Side-chain changes in a minibinder for a Nannocystis SUKH-1 protein

The target is an SMI1 / KNR4 family (SUKH-1) protein from Nannocystis.

Target sequence: MHALESHFERFITRLVPGIEHSWQGATPEEIAEIESIAGRALPGFYWWFLTRMGRDMGDLTFASMDFTAARVIECYREEIDEPDLRYLLIGYQNDPMVPMHTWYDLDRPNREDALVLDREIAGGLTQVNFETFREMLAWKAMLNFRIEALPHGCKGKFKSDGADVRARLERAVETLNFEQPVPTGPFCGIFNRSDAAMICSIGPDSTVKNRLIFRLAADSEGIARRILGVITKETGLEVELGTSKR

Starting binder sequence: MMTEEEFDEAFDIIFKKLSENYEKGKLYADSFEDIERGANFKANLVEEKAGENFDIEELVEEVLK

The predicted pose of the binder on its target:
Amino acid sequence: MHALESHFERFITRLVPGIEHSWQGATPEEIAEIESIAGRALPGFYWWFLTRMGRDMGDLTFASMDFTAARVIECYREEIDEPDLRYLLIGYQNDPMVPMHTWYDLDRPNREDALVLDREIAGGLTQVNFETFREMLAWKAMLNFRIEALPHGCKGKFKSDGADVRARLERAVETLNFEQPVPTGPFCGIFNRSDAAMICSIGPDSTVKNRLIFRLAADSEGIARRILGVITKETGLEVELGTSKR
Amino acid sequence: MMTEEEFDEAFDIIFKKLSENYEKGKLYADSFEDIERGANFKANLVEEKAGENFDIEELVEEVLK
């Protein structure tokens, strides 16, 4: 029953040796308070997260999204009138210009985890973000510690006039000898090899199938161009590059 | 209800404004991917607020308050 957390921890510590020494866990009292707020058992991965880094995520910290137990509890005390048995706040967005916080949908469980979505404090519109909290953390770790660490990067969009952009991309990168260091759902992709890495994400549910936003990084510009060229040729996907400055 | 073209227009306006604030240090994000997700969320709010007759720029201004 601990295989999931062990796999994630091995992934993250291989990516950044020693990162776990920067983590501080939430207190048992804080974790119990969050479980009381939820009104139901917490997903096992979230319990592990709070135990390990629920006070301080160390180098895995987001720029403006606060996943600490203390911040979650404070928000429920001061800003949320009635807790919802379905939606549990797990990440508070401190930037007021982007009022989309990170929530679990506890009615959408997935292997000791649950669906992660964007939602305002007052409720209303939801936007699916990640299939699980663990893939959100893995995606973020890849961005910060693999993509940003490689000297040559580019970003853009893969587009198709039909469905299955994610599946086409996955098949192409397999022929290019990328591996997936952690499994992901349909909303993102994480691909790694010795000289390059790629992460991608798809938009909201209403546009999920016809484009992917990507970041590709590599040891050289030539490697990155070759990878994109093969993807375009093998899949027929349209590539629209963003700005190339890094 | 918004057409796909109207949605993309709303998204582009929102994304430009959020990106400008990010570049000026007035908005904090881990990456432009975060800004794109925020812009998409706001564009969906615009679509939710759109009736049969709507002004895209007016609705965008409303959701960016």

All structures and binding effects described here are computed predictions, not measurements.

Q: The binder's Gly38, in helix 2, only grazes target Val98 and Met100. Would G38Y be a gain or a loss for binding?

A: A predicted gain, and this variant becomes the working design. Tyr38 rests against both residues and hydrogen bonds to target Ser64 and Gln93. The ring probably fills space that glycine leaves empty, covering a nonpolar patch while its hydroxyl reaches polar partners.

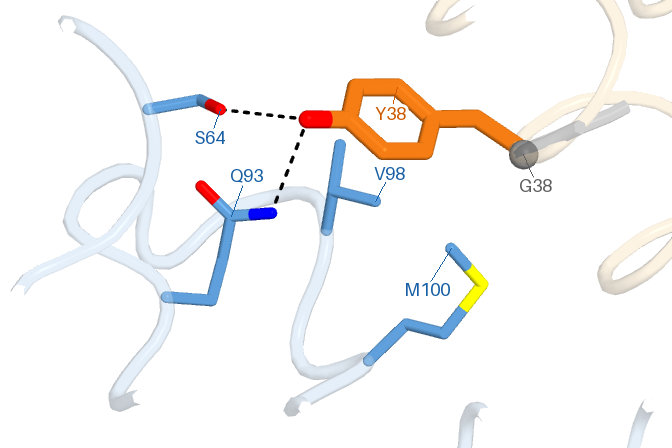
G38Y with target Ser64, Gln93, Val98 and Met100, showing the old residue in gray, the new one in orange and the target's in blue. Each close-up shows one of several predicted models, with close polar atoms joined by dashes; the text counts only contacts that most of the models share.

Q: Ala29, in the binder's loop, lightly touches target Ala63 and Ser64. Does A29Y disrupt association with the target?

A: Yes, association is predicted to weaken, so alanine stays. Tyr29 merely brushes target Val98, and the binder's neighboring Tyr28 loses its packing against target Ser64. The larger ring may disturb the loop while gaining little contact of its own.

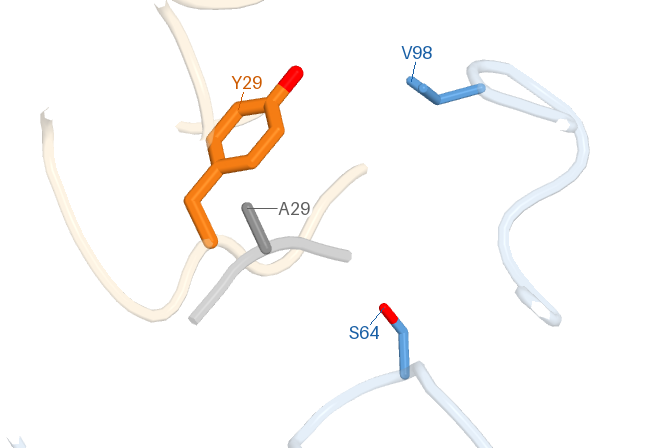
A29Y beside target Ser64 and Val98.

Q: Glu48, in binder helix 2, just reaches target Leu125. Does E48F leave binding unchanged?

A: No, predicted binding goes down, and the change is dropped. Phe48 finds no lasting contact, and the salt bridge from binder Arg37 to target Asp118 disappears. This position probably faces mostly water, which suits glutamate better than an oily ring.

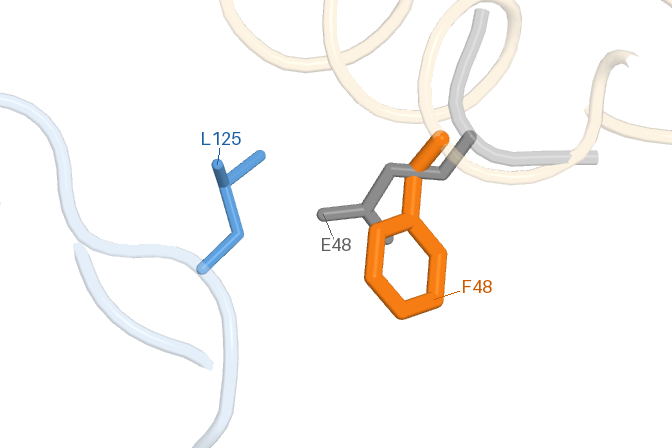
E48F near target Leu125.

Q: Phe32, in binder helix 2, makes glancing contact with target Lys155. Does the F32Y variant hold onto the target as well as before?

A: Yes, about as well in the prediction, and the working design keeps Phe32. Tyr32 has the same faint contact with that lysine, so the added hydroxyl appears to find no useful partner.

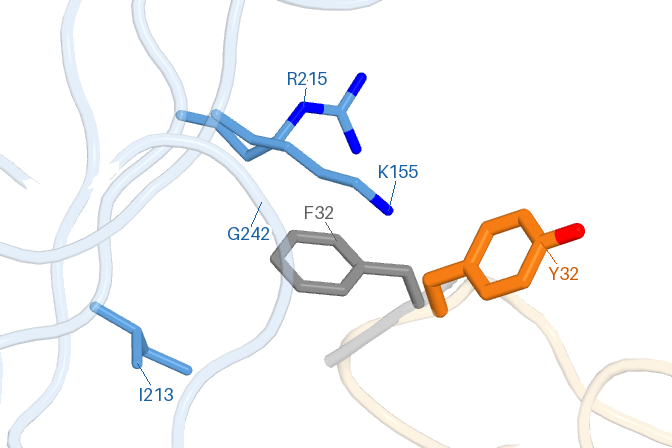
F32Y with target Lys155, Ile213, Arg215 and Gly242.

Q: Would F32R, replacing the same ring at the edge of target Lys155, be a gain or a loss?

A: A loss in computed binding, so Phe32 stays again. Arg32 does pack against the lysine, but this brings two positive charges together. Their repulsion likely outweighs the closer fit.

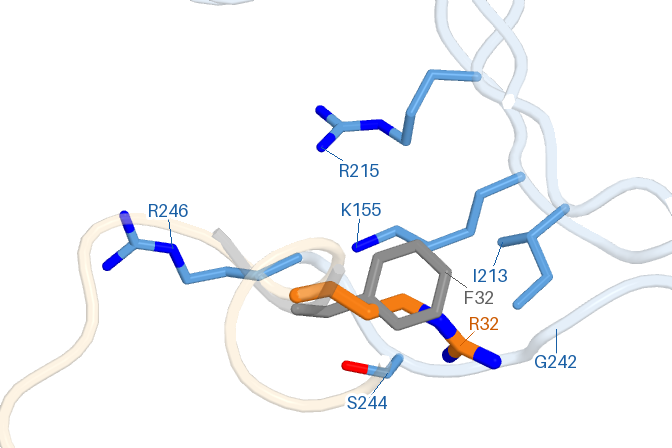
F32R among target residues including Lys155, Ile213, Arg215 and Arg246.

Q: Phe41, in binder helix 2, nestles among target Met100, Asp118, Arg119, Glu120, Leu125 and Gln127, with a backbone hydrogen bond to Gln127. Does F41I disrupt association?

A: Yes, the predicted disruption is severe, and Phe41 is retained. The variant cannot be placed reliably on the target, so its contacts are unknown. Shorter, branched isoleucine probably cannot span the surface that the flat ring covers.

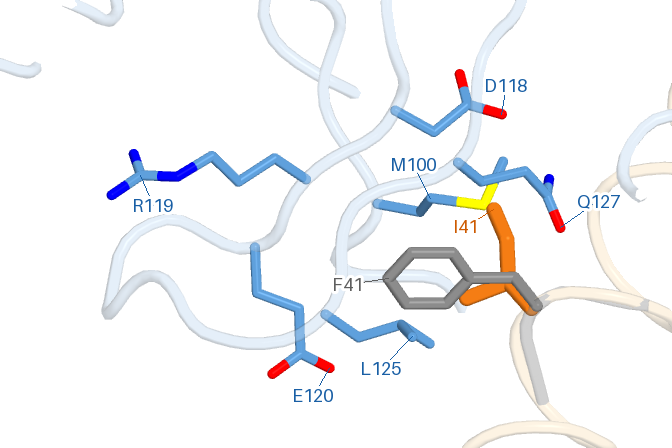
F41I laid onto the earlier design's pose, with target Met100, Asp118, Arg119, Glu120, Leu125 and Gln127.

Q: Phe11, in binder helix 1, skims target Ser244 and Lys245. Does F11V leave binding unchanged?

A: No, binding is expected to fall, and the variant is set aside. Val11 has no consistent target contact, and binder Phe41 stops packing against target Arg119. The large ring may help position the binder's helices, since its light target contacts hardly explain the loss.

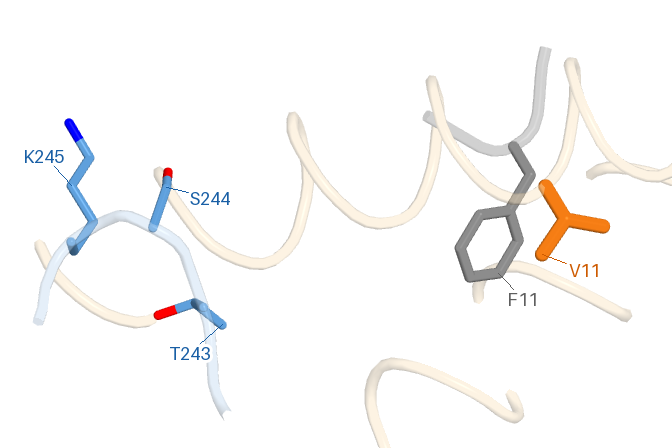
F11V near target Thr243, Ser244 and Lys245.

Q: Asp30, in the binder's loop, lies against target Phe62 and Ala63, hydrogen bonds to Ser64 and the Ala63 backbone, and forms a salt bridge with Lys140. Does the D30F variant hold on as well as before?

A: No, it is predicted to hold on far less well and is discarded. No dependable bound arrangement emerges. Phenylalanine has neither the charge nor the hydrogen bond acceptors of aspartate, and it is probably too bulky here.

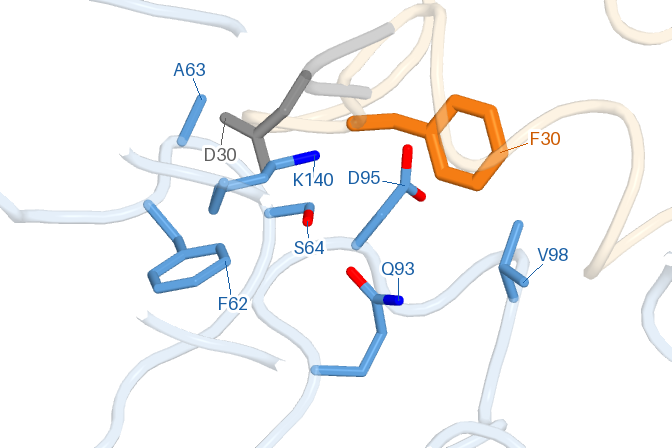
D30F laid onto the earlier design's pose, with target residues including Phe62, Ala63, Ser64 and Lys140.

Q: The binder's Tyr38 covers target Val98 and Met100 and hydrogen bonds to Ser64 and Gln93. Would Y38D be a gain or a loss?

A: A large predicted loss, so Tyr38 remains. The binder's position on the target becomes uncertain. Even glycine allows a modelled interface, which suggests that putting a charge against the nonpolar patch adds to the cost of losing the ring.

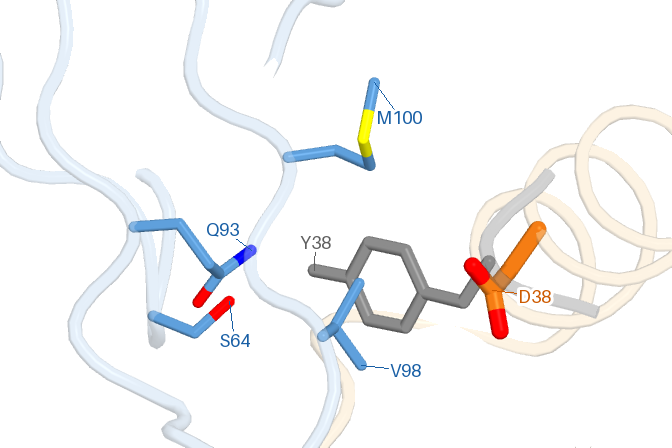
Y38D with target Ser64, Gln93, Val98 and Met100.

Q: Arg37, in binder helix 2, forms a salt bridge with target Asp118, touches Met100 and Asn129, and hydrogen bonds through its backbone to Gln127. Does R37N disrupt association?

A: Yes, computed association suffers greatly, and arginine is kept. The modelled complex is too uncertain to show new contacts. Asparagine is neutral and much shorter, so it likely gives up both the charge pairing and the packing.

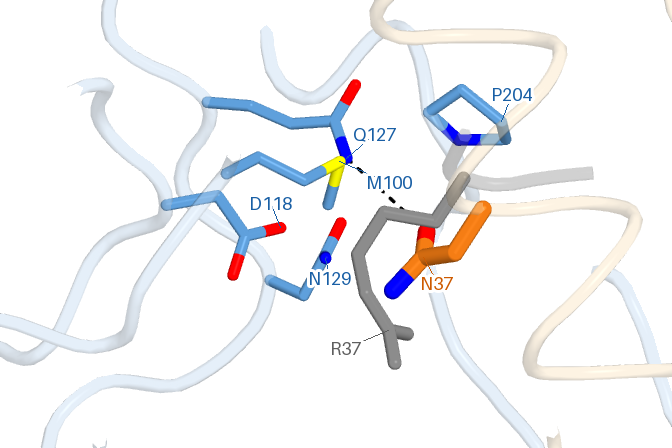
R37N with target Met100, Asp118, Gln127, Asn129 and Pro204.

Q: Binder Phe11 brushes target Ser244 and Lys245, while binder Arg37 pairs with target Asp118. Does F11N/R37K leave binding unchanged?

A: No, modelled binding goes down, and neither change is carried forward. Asn11 only grazes target Arg211. Lys37 keeps the backbone bond to target Gln127 and hydrogen bonds to Asn129, but makes no salt bridge with Asp118. Lysine may lack arginine's reach, although the loss cannot be assigned to either change alone.

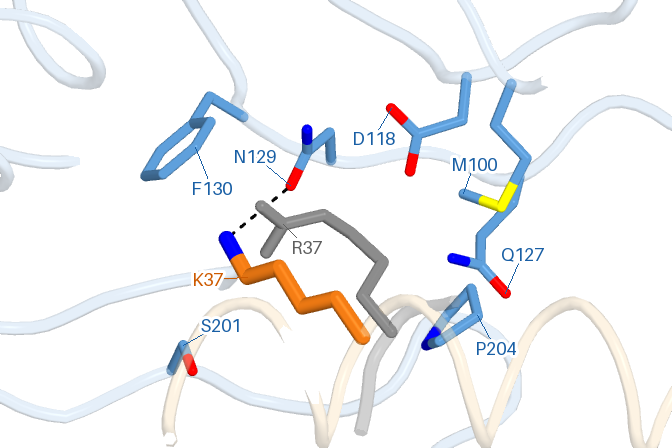
R37K among target residues including Met100, Asp118, Gln127 and Asn129.

Q: The binder's Asp30 bonds with target Ala63, Ser64 and Lys140. Does the D30T variant still hold onto the target as well?

A: No, its predicted hold is weaker, so aspartate stays. Thr30 retains just a slight touch on target Ala63, without the hydrogen bonds or salt bridge. Being small and polar seems insufficient at a site that suits a carboxylate.

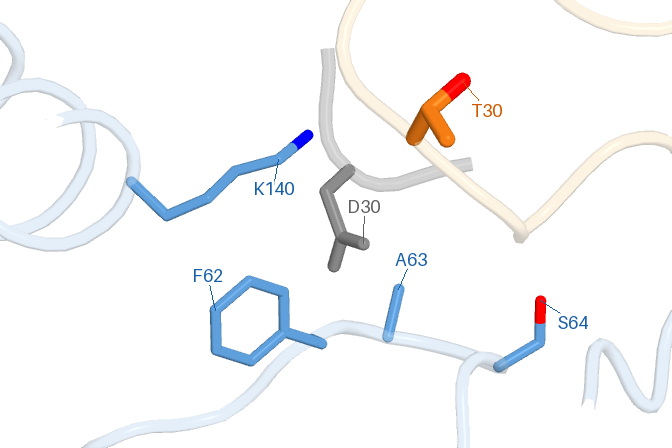
D30T with target Phe62, Ala63, Ser64 and Lys140.

Q: Tyr28, in the binder's loop, leans on target Ser64, Asn94 and Asp95, with a backbone hydrogen bond to Asp95. Binder Phe32 grazes target Lys155. Would Y28L/F32E be a gain or a loss?

A: A computed gain, and both changes enter the working design. Leu28 keeps the backbone bond and the packing against target Ser64, while Glu32 forms a salt bridge with target Lys155. Charge pairing is a plausible reason, consistent with tyrosine making no difference at position 32 and arginine doing worse. Neither change is tested alone, however, so the credit cannot be divided.

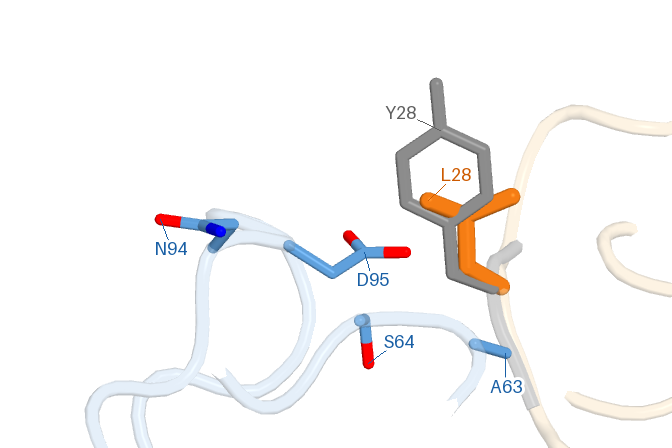
Y28L with target Ala63, Ser64, Asn94 and Asp95.

Q: Binder Asp30 now sits against target Phe62, Ala63 and Lys140, bonding to the alanine's backbone and pairing with the lysine's charge. Does D30W disrupt association?

A: Yes, association is predicted to be much weaker, and the change is rejected. The binder shifts, and Trp30 lies against target Asp95 and Val98 instead. Binder Leu28 loses its backbone bond to target Asp95, and binder Leu18 and Leu27 leave target Met97. The bulky, uncharged ring apparently cannot use aspartate's site and displaces the loop.

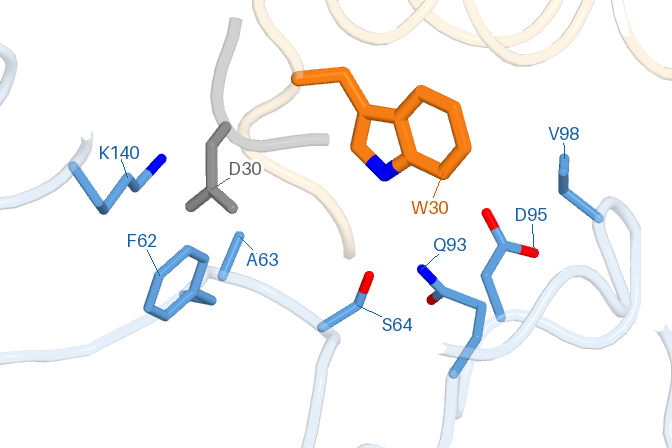
D30W among target residues including Phe62, Ala63, Asp95, Val98 and Lys140.

Q: The binder's Phe41 still spans target Met100, Asp118, Arg119, Glu120, Leu125 and Gln127. Does F41P leave binding unchanged?

A: No, predicted binding drops sharply, and Phe41 stays. No trustworthy placement is found for this variant. Like isoleucine, proline removes the broad aromatic surface, and it may also kink helix 2 because its backbone cannot donate a helical hydrogen bond.

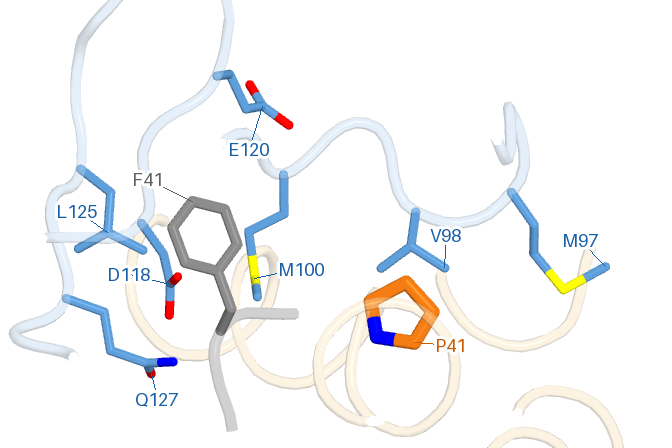
F41P laid onto the earlier design's pose, with target residues including Met100, Asp118, Leu125 and Gln127.

Q: Leu18, in binder helix 1, rests against target Met97. Does the L18K variant hold on as well as before?

A: No, it is expected to hold on far less well, so leucine is kept. The prediction settles on no reliable complex. A charged side chain is probably a poor neighbor for methionine, and it may also upset packing between the binder's own helices.

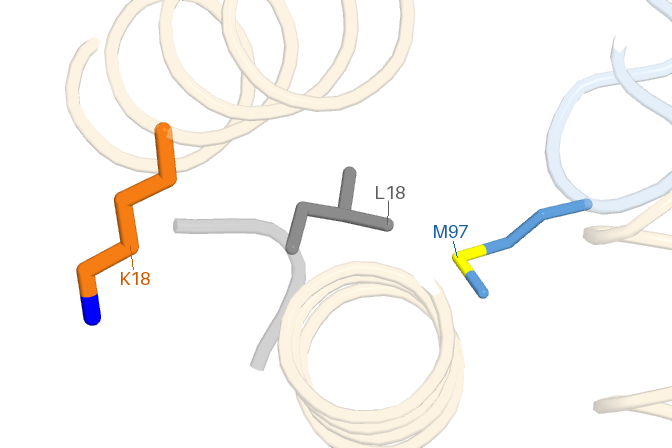
L18K laid onto the earlier design's pose, beside target Met97.

Q: Asn21, in binder helix 1, also contacts target Met97. Would N21R be a gain or a loss?

A: A predicted gain, and Arg21 joins the working design. It still lies against target Met97, while binder Leu18 and Leu27 lose contact with that residue. Binder Leu28 adds packing against target Asn94 and Asp95, and binder Asp30 gains a hydrogen bond to the backbone of target Ser64. Arginine's long chain may cover the methionine and let the loop settle closer. The gain comes despite Leu18 losing its contact, which suggests that L18K harms more than that contact alone.

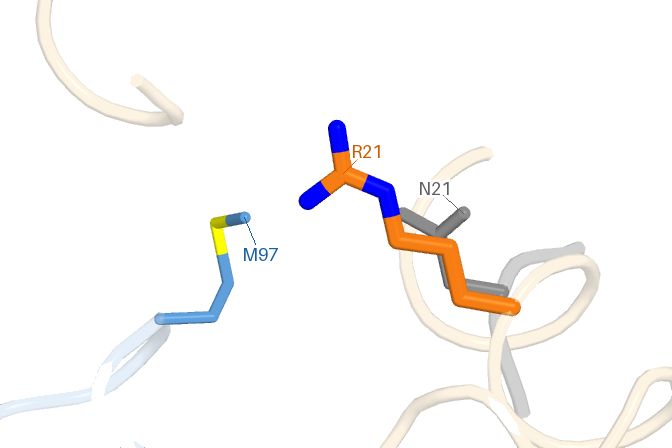
N21R beside target Met97.

The best design overall carries N21R/Y28L/F32E/G38Y. It is predicted to bind far better than the start, with a confidently modelled interface.

Final binder sequence: MMTEEEFDEAFDIIFKKLSERYEKGKLLADSEEDIERYANFKANLVEEKAGENFDIEELVEEVLK

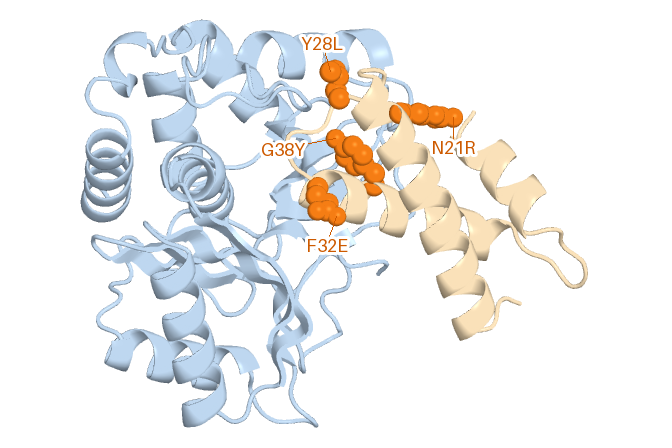
The whole final complex, with the target in pale blue, the binder in pale orange and side chains that differ from the start as orange spheres.

The predictions favor an interface carried by the binder's helix 2 and the loop before it. On the helix, they prefer phenylalanine at 41 for the broad surface around target Met100 and Leu125, tyrosine at 38 to cover target Val98 and Met100 while bonding to Gln93, and arginine at 37 to reach target Asp118. In the loop, they prefer aspartate at 30, bonding to target Ala63 and Ser64 beside Lys140. Leucine at 28 and glutamate at 32 are favored as a pair, with the acid facing target Lys155. On helix 1, the preferred residues are arginine at 21 against target Met97, nonpolar leucine at 18, and phenylalanine at 11, which ends up against target Lys245 and Arg246.

The same predictions argue against bulky rings at binder positions 29, 30 and 48, positive charge at 18 or 32, and negative charge at 38. They also disfavor removing the carboxylate at 30 or shortening the side chains at 11, 37 and 41.